The surface this nanobody covers is made of two loops and the helices beside them, and it offers exposed backbone, arginines and a hydrophobic patch. It belongs to an Alphaproteobacteria protein containing the DNA binding domain of methylated-DNA-[protein]-cysteine S-methyltransferase.

Target: MTISDNEWHIRAEMALAVAMKNRTLITYADLAEAAAIPTPHRINKLSGWLESTMDDDHAQSMPLRAAWVISRARGGLPAPGFFIKCKELGLYDGATEGAAATAFHLNLLA

Starting nanobody: QVQLVESGGGSVQAGGSLRLSCAASGYTSSLSTLGWFRQAPGKEREGVAALLTFYGKTYYADSVKGRFTVSLDNAKNTVYLQMNSLKPEDTALYYCAATSYVTLDALIPEKYSYWGQGTQVTVSA

Modelled complex:
């Protein structure tokens, strides 16, 4: 982790915390913009960070903060990598889209 | 830029039914949360029913659960509020509202960006 990574990680944590407090889902694009993630590869950088938060949250028995980050192109679902990571953590054993993914995602936000 | 137009209001005796319609036009593909609100004279605007368009998840105020149903016809860009077993306490100006945000506080008026001008519902004893 570099100094510049630490700076946008902090901004991303703050922006995500605000969205969660307001009970409003945030897109990957909006979160990346709020965090001022350096180009190039902003969304890849963000996805990597979100997956690391899933490890931390799950290890501490905390709700997955990454569940609050969604894609409009996917009909309000997190990216496929979110569900793949959930499978790796033993939390979900279904497809990355469709009715099962939607039900699982909404249950995480309850 | 979104315009919302309510219709279907009117007068009905207690126990009756009405169906409200809200036609959305303009930049409607960005809308993620749709809601019905009401305001009686001298009272604050309150959430009645709402729907998250992506998930089909619905929310209802406790006072209307089991009596009111919100639904969406995507083909017509129209959200409906079916109101059954109406009571005099349901008398109010009913508003359709929408926002591009996906909010889990779907019955909170401050979360909404676009509002219709309202349709009056009057329920007589």
């Amino acid at each position: 982790m570099t100094i510049s990574d630490n700076e946008w990680h902090i901004r991303a944590e703050m922006a995500l915390a605000v969205a969660m407090k307001n009970r409003t889902l945030i897109t990957y694009a909006d979160l990346a913009e709020a965090a001022a993630i350096p180009t190039p590869h902003r969304i890849n950088k963000l996805s990597g960070w979100l997956e690391s938060t899933m490890d931390d949250d799950h290890a501490q028995s905390m709700p997955l903060r990454a569940a609050w980050v969604i894609s409009r192109a996917r009909g309000g679902l997190p990216a496929p990598g979110f569900f793949i990571k959930c499978k790796e953590l033993g939390l979900y054993d279904g497809a990355t889209e469709g009715a099962a993914a939607t039900a699982f995602h909404l249950n995480l936000l309850a | 830029q979104v315009q919302l137009v309510e219709s279907g209001g009117g007068s009905v005796q207690a126990g009756g039914s009405l169906r409200l319609s809200c036609a959305a036009s303009g930049y409607t593909s960005s809308l993620s949360t749709l809601g019905w609100f009401r305001q009686a004279p001298g009272k604050e605007r309150e959430g009645v029913a709402a729907l998250l368009t992506f998930y089909g998840k619905t929310y209802y105020a406790d006072s209307v659960k089991g009596r009111f149903t919100v639904s969406l016809d995507n083909a017509k860009n129209t959200v409906y509020l079916q109101m059954n077993s109406l009571k005099p306490e349901d008398t109010a100006l009913y508003y359709c509202a929408a926002t591009s945000y996906v909010t889990l506080d779907a019955l909170i008026p401050e979360k909404y960006s676009y509002w219709g001008q309202g349709t009056q519902v009057t329920v007589s004893a």

Every structure and binding outcome here is computed, and none is measured. Numbering runs sequentially along each chain and follows no antibody scheme. Each design is built on and compared with the reference, meaning the best design so far.

## Design 1: Y55R

Problem: The binder's Tyr55, in CDR2, hydrogen-bonds to the backbone of target Gly76 and rests against target Gly76, Thr102 and Leu106. Does Y55R help or hurt predicted binding?

Solution: It hurts badly, and no reliable complex emerges. A long, charged arginine may be unwelcome on this uncharged patch.

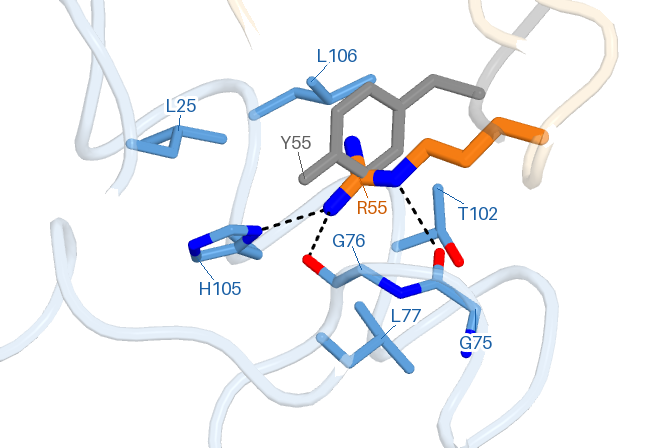
Y55R, with the old side chain gray, the new one orange and target residues, including Gly76, Thr102 and Leu106, blue. In every panel, a dashed line is a polar contact in that particular model; the text follows the consensus of the predictions, so the two can differ.

## Design 2: Y55L and L104I

Problem: Tyr55 changes again, along with CDR3's Leu104, which shares a backbone hydrogen bond with target Arg23 and nestles against target Arg23, Trp68 and Leu109. What consequence do Y55L and L104I have?

Solution: Predicted binding becomes much weaker, and the binder's placement is uncertain. Leucine lacks tyrosine's hydroxyl and isoleucine branches closer to the backbone, so either replacement could be responsible.

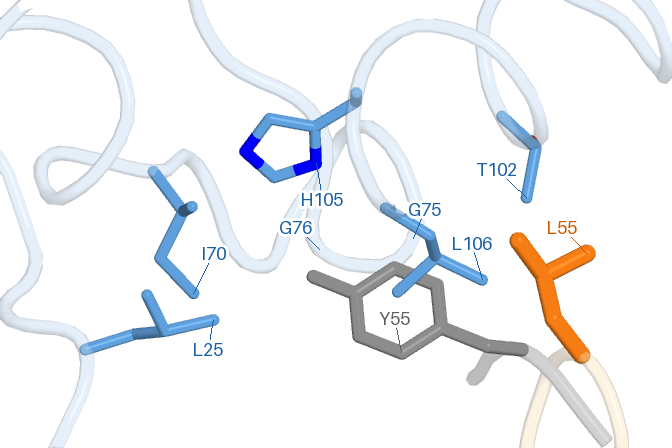
Y55L, overlaid on the reference pose near target Gly76, Thr102 and Leu106.

## Design 3: Y55Q and V102D

Problem: Tyr55 sits over target Gly76, while CDR3's Val102 lies against target Leu25 and pairs with its backbone. Do Y55Q and V102D raise predicted binding?

Solution: They do, and this becomes the reference. Asp102 keeps the Leu25 contacts and adds a salt bridge to target Arg72. Gln55 only rests on Gly76, and binder Phe54 leaves target Gly75 and Gly76. The charge pair or the slimmer glutamine could explain the gain.

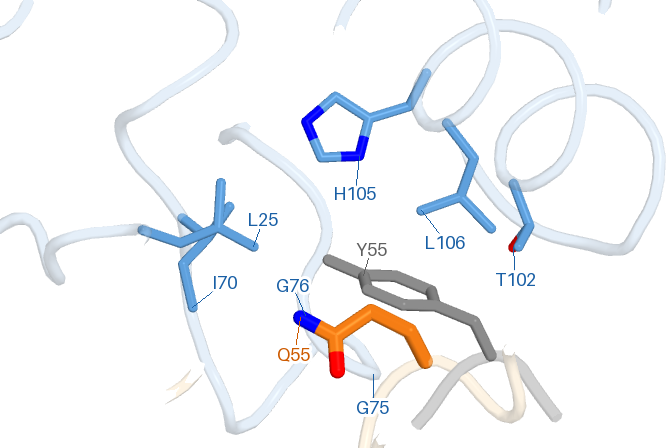
Y55Q near target Gly76, Thr102 and Leu106.

## Design 4: S32A and T103F

Problem: Ser32 in CDR1 now just grazes target Arg72, and Thr103 in CDR3 brushes target Arg23 and Thr24. Would a design with S32A and T103F outcompete the reference?

Solution: Plausibly not; they look evenly matched in prediction, so the reference stays. Both new side chains remain on the fringe, which probably limits their effect. Binder Lys111 loses its hydrogen bond to the backbone of target Asn22.

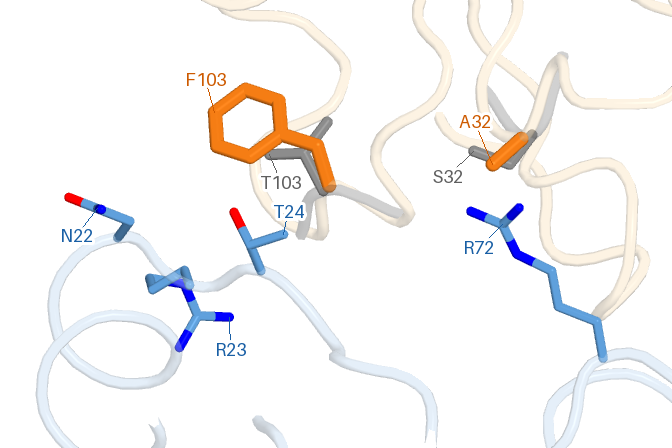
T103F and S32A with target Asn22, Arg23, Thr24 and Arg72.

## Design 5: D105T

Problem: Asp105 in CDR3 lies against target Arg23 and forms a salt bridge with it. Is predicted binding lower or higher after D105T?

Solution: Lower. Threonine still touches Arg23 but has no charge to pair with it, which likely accounts for the loss.

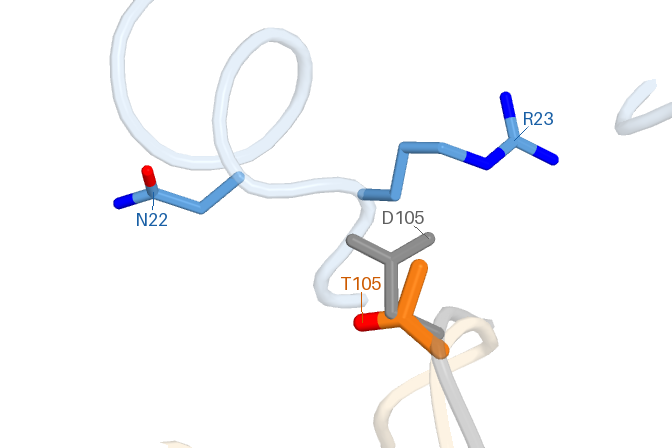
D105T beside target Asn22 and Arg23.

## Design 6: L104T

Problem: Binder Leu104 now touches target Leu25 as well as Arg23, Trp68 and Leu109. In what direction, if any, would L104T move predicted binding?

Solution: Sharply downward, with no dependable pose. Threonine is probably too short and polar to fill this hydrophobic patch.

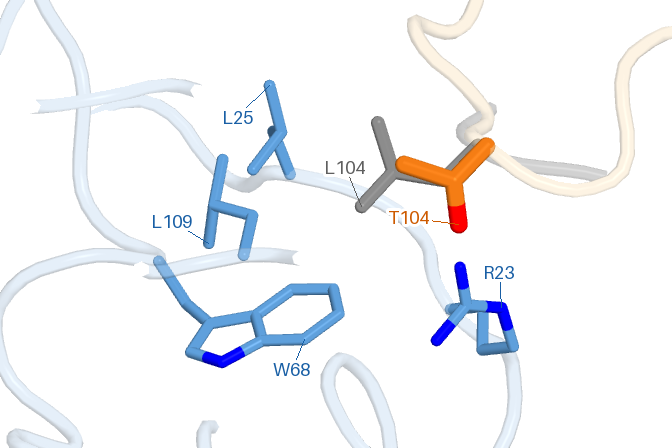
L104T, overlaid on the reference pose among target Arg23, Leu25, Trp68 and Leu109.

## Design 7: Q55V

Problem: Binder Gln55 rests on target Gly76. Does Q55V help or hurt modelled binding?

Solution: It hurts. Valine only skims target Leu25, Gly75, Gly76 and Leu106, suggesting that a short, branched side chain cannot reach far enough.

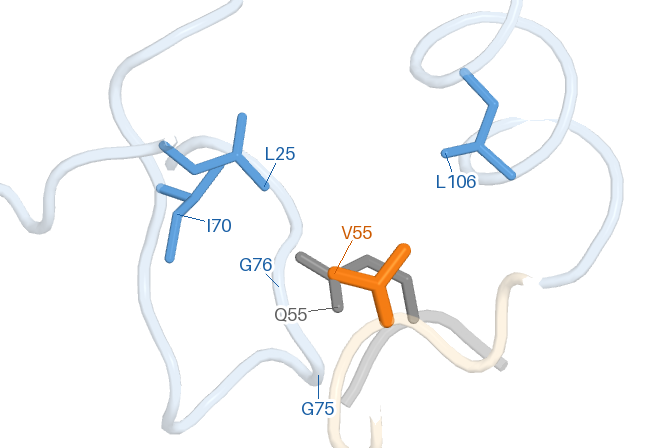
Q55V near target Leu25, Gly75, Gly76 and Leu106.

## Design 8: S32P and D105G

Problem: Binder Ser32 lightly touches target Arg72, and binder Asp105 pairs with target Arg23. What do S32P and D105G do to binding?

Solution: It is predicted to become far weaker, and the complex cannot be modelled with confidence. Glycine removes the charge and proline may distort CDR1, but this design cannot separate the effects.

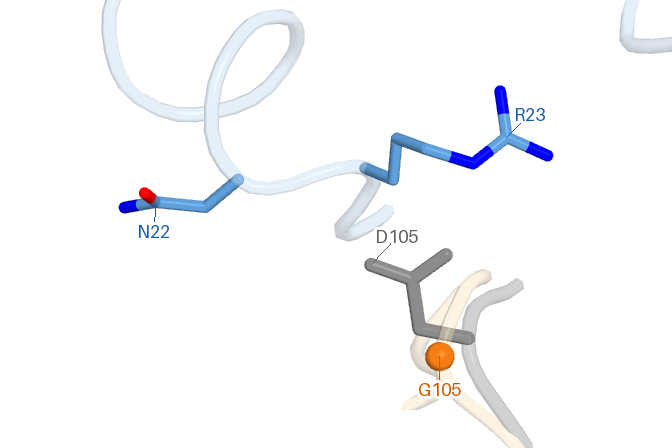
D105G, overlaid on the reference pose beside target Asn22 and Arg23.

## Design 9: F54L

Problem: Phe54 in CDR2 currently leans on target Arg72. Does F54L raise predicted binding?

Solution: It does, and Leu54 joins Gln55 and Asp102 in the reference. Leucine keeps the Arg72 contact and also meets target Gly75. A smaller, nonaromatic side chain may fit this loop more closely.

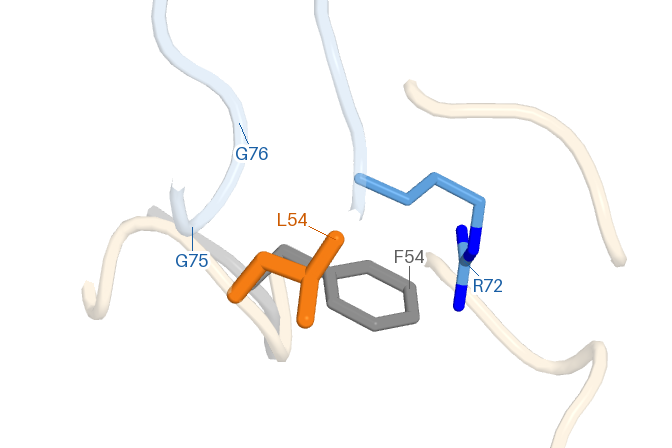
F54L against target Arg72, Gly75 and Gly76.

## Design 10: D105N

Problem: Binder Asp105 still has its salt bridge to target Arg23. Is expected binding lower or higher after D105N?

Solution: Lower. Asparagine stays against Arg23 without the salt bridge. Because it has nearly the shape of aspartate, the result points to charge as the missing ingredient.

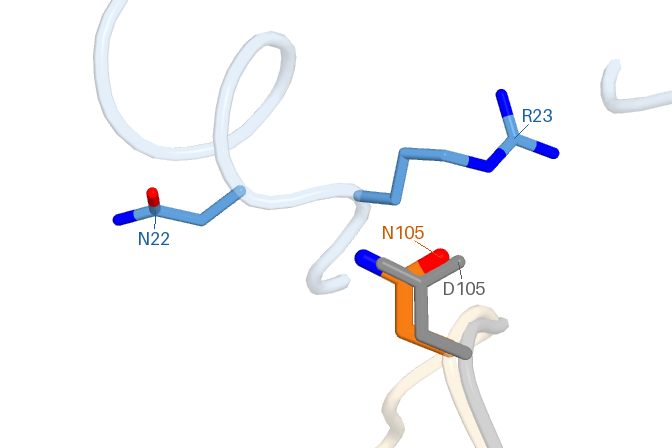
D105N beside target Asn22 and Arg23.

## Design 11: D105G

Problem: This time the binder's aspartate facing target Arg23 becomes glycine with no other replacement. Which way, if any, does D105G move predicted binding?

Solution: Steeply downward. Gly105 hardly reaches Arg23. Losing both packing and charge plausibly explains why glycine fares worse than threonine or asparagine, and it may have been enough to sink design 8.

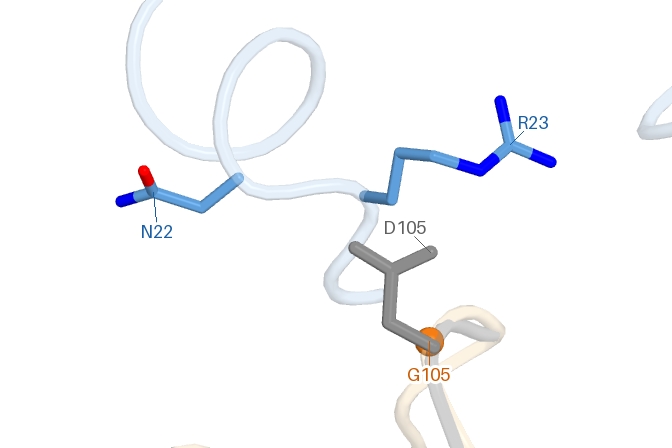
D105G beside target Asn22 and Arg23.

## Design 12: L54F and L104M

Problem: Binder Leu54 touches target Arg72 and Gly75, while binder Leu104 sits against target Arg23, Trp68 and Leu109. Do L54F and L104M help or hurt?

Solution: They hurt predicted binding greatly. Phe54 gives up Gly75, reversing an earlier gain. Met104 keeps leucine's contacts and adds target Leu25, so the contacts alone don't explain so large a drop.

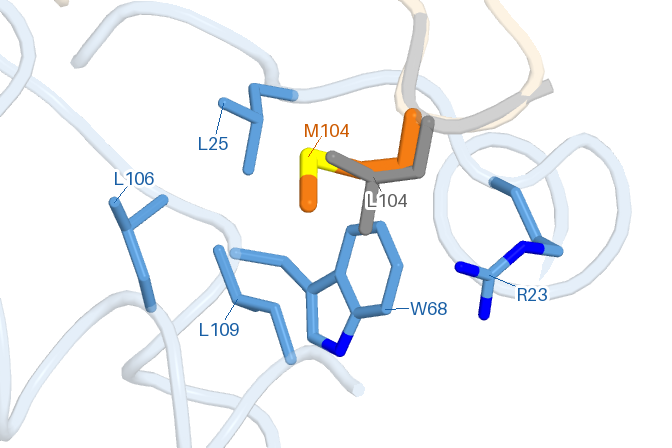
L104M among target Arg23, Leu25, Trp68 and Leu109.

## Design 13: D102V

Problem: Binder Asp102 touches target Leu25 and pairs with its backbone, but in this reference it has no salt bridge to target Arg72. Does D102V raise predicted binding?

Solution: It does, and the original valine returns to the reference. It keeps the Leu25 contacts, while binder Gln55 gains a hydrogen bond to the backbone of target Gly76. Valine probably suits a leucine neighbor better than an unpaired charge does.

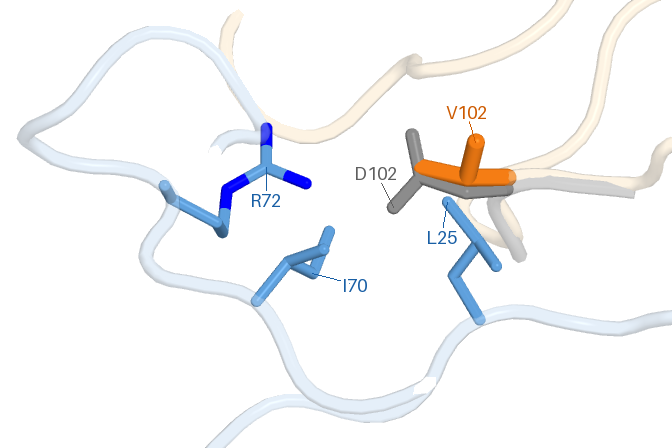
D102V with target Leu25, Ile70 and Arg72.

## Design 14: Q55L and L104W

Problem: Binder Gln55 hydrogen-bonds to target Gly76 and touches target Leu106; binder Leu104 meets target Arg23, Trp68 and Leu109. Would a design with Q55L and L104W outcompete the reference?

Solution: No, it is predicted to lose by a wide margin, and no trustworthy pose appears. Leucine cannot make glutamine's side-chain hydrogen bonds, and tryptophan may be too bulky. Either or both could matter.

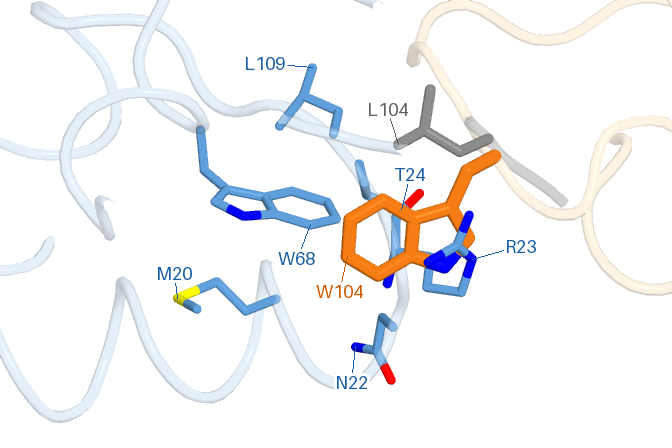
L104W, overlaid on the reference pose near target Arg23, Trp68 and Leu109.

## Design 15: D105W

Problem: Binder Asp105 offers target Arg23 both contact and an opposite charge. Is computed binding lower or higher after D105W?

Solution: Much lower. Tryptophan lies against target Asn22 and Arg23 but forms no salt bridge. Extra surface apparently cannot stand in for charge, and the bulk may carry its own cost.

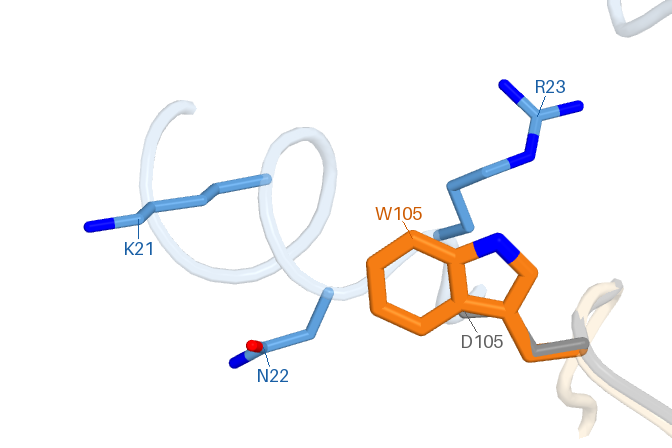
D105W beside target Lys21, Asn22 and Arg23.

## Design 16: S30P and L104D

Problem: Ser30 in CDR1 grazes target Arg72, and binder Leu104 covers the patch at target Trp68 and Leu109. In what direction, if any, would S30P and L104D move predicted binding?

Solution: Far downward, leaving the pose unresolved. Burying a charge against hydrophobic residues is the likelier cause, though the proline could contribute.

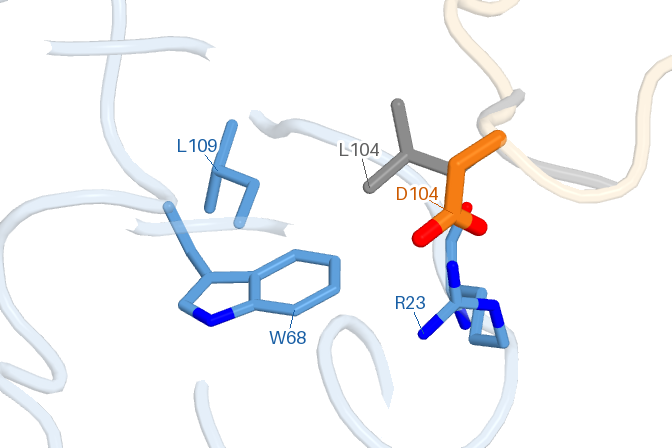
L104D, overlaid on the reference pose among target Arg23, Trp68 and Leu109.

## Design 17: L31P

Problem: Leu31 in CDR1 makes no consistent contact with the target. Does L31P help or hurt?

Solution: Neither; predicted binding is about the same, and the reference stands. Proline makes no lasting contact either, so this position seems to lie outside the interface.

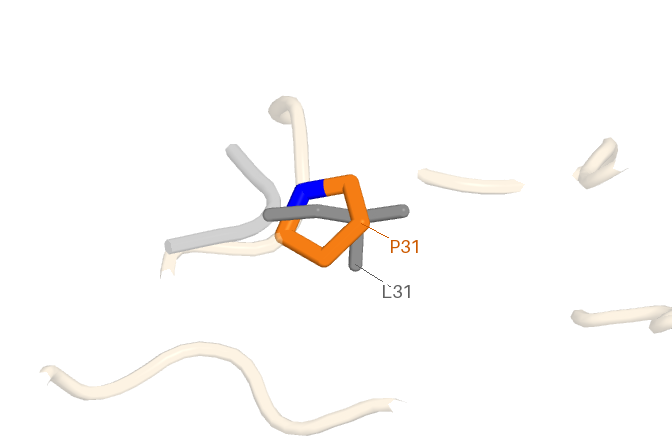
L31P, with no target residue close enough to be drawn.

## What this target wants

The best design overall is design 13. It differs from the start only by F54L and Y55Q, yet is predicted to bind far better.

Final nanobody: QVQLVESGGGSVQAGGSLRLSCAASGYTSSLSTLGWFRQAPGKEREGVAALLTLQGKTYYADSVKGRFTVSLDNAKNTVYLQMNSLKPEDTALYYCAATSYVTLDALIPEKYSYWGQGTQVTVSA

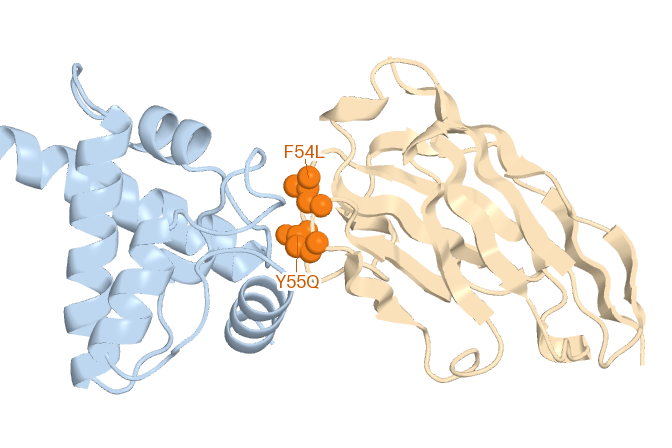
The final complex, with the target pale blue, the binder pale orange and the F54L and Y55Q side chains as orange spheres.

The predictions favor a CDR3 that pairs its backbone with target Arg23 and Leu25 and keeps its original side chains at three positions. Binder position 102 does best with hydrophobic valine against Leu25, position 104 with leucine against target Trp68 and Leu109, and position 105 with negatively charged aspartate facing Arg23.

In CDR2, they favor slimmer side chains over the starting aromatics. Leucine at 54 fits against target Arg72, Gly75 and Gly76. At 55, a long, neutral, polar glutamine hydrogen-bonds to the Gly76 backbone and reaches target Leu106. Binder Ser32, Lys57, Tyr101 and Lys111 complete the modelled interface, touching target Arg72, Leu106, Thr24 and Asn22, respectively.

The predictions argue against removing the charge at binder position 105, leaving an unpaired charge at 102, or putting arginine or valine at 55. Every design that replaces Leu104 also fares far worse, although only threonine is tested there on its own.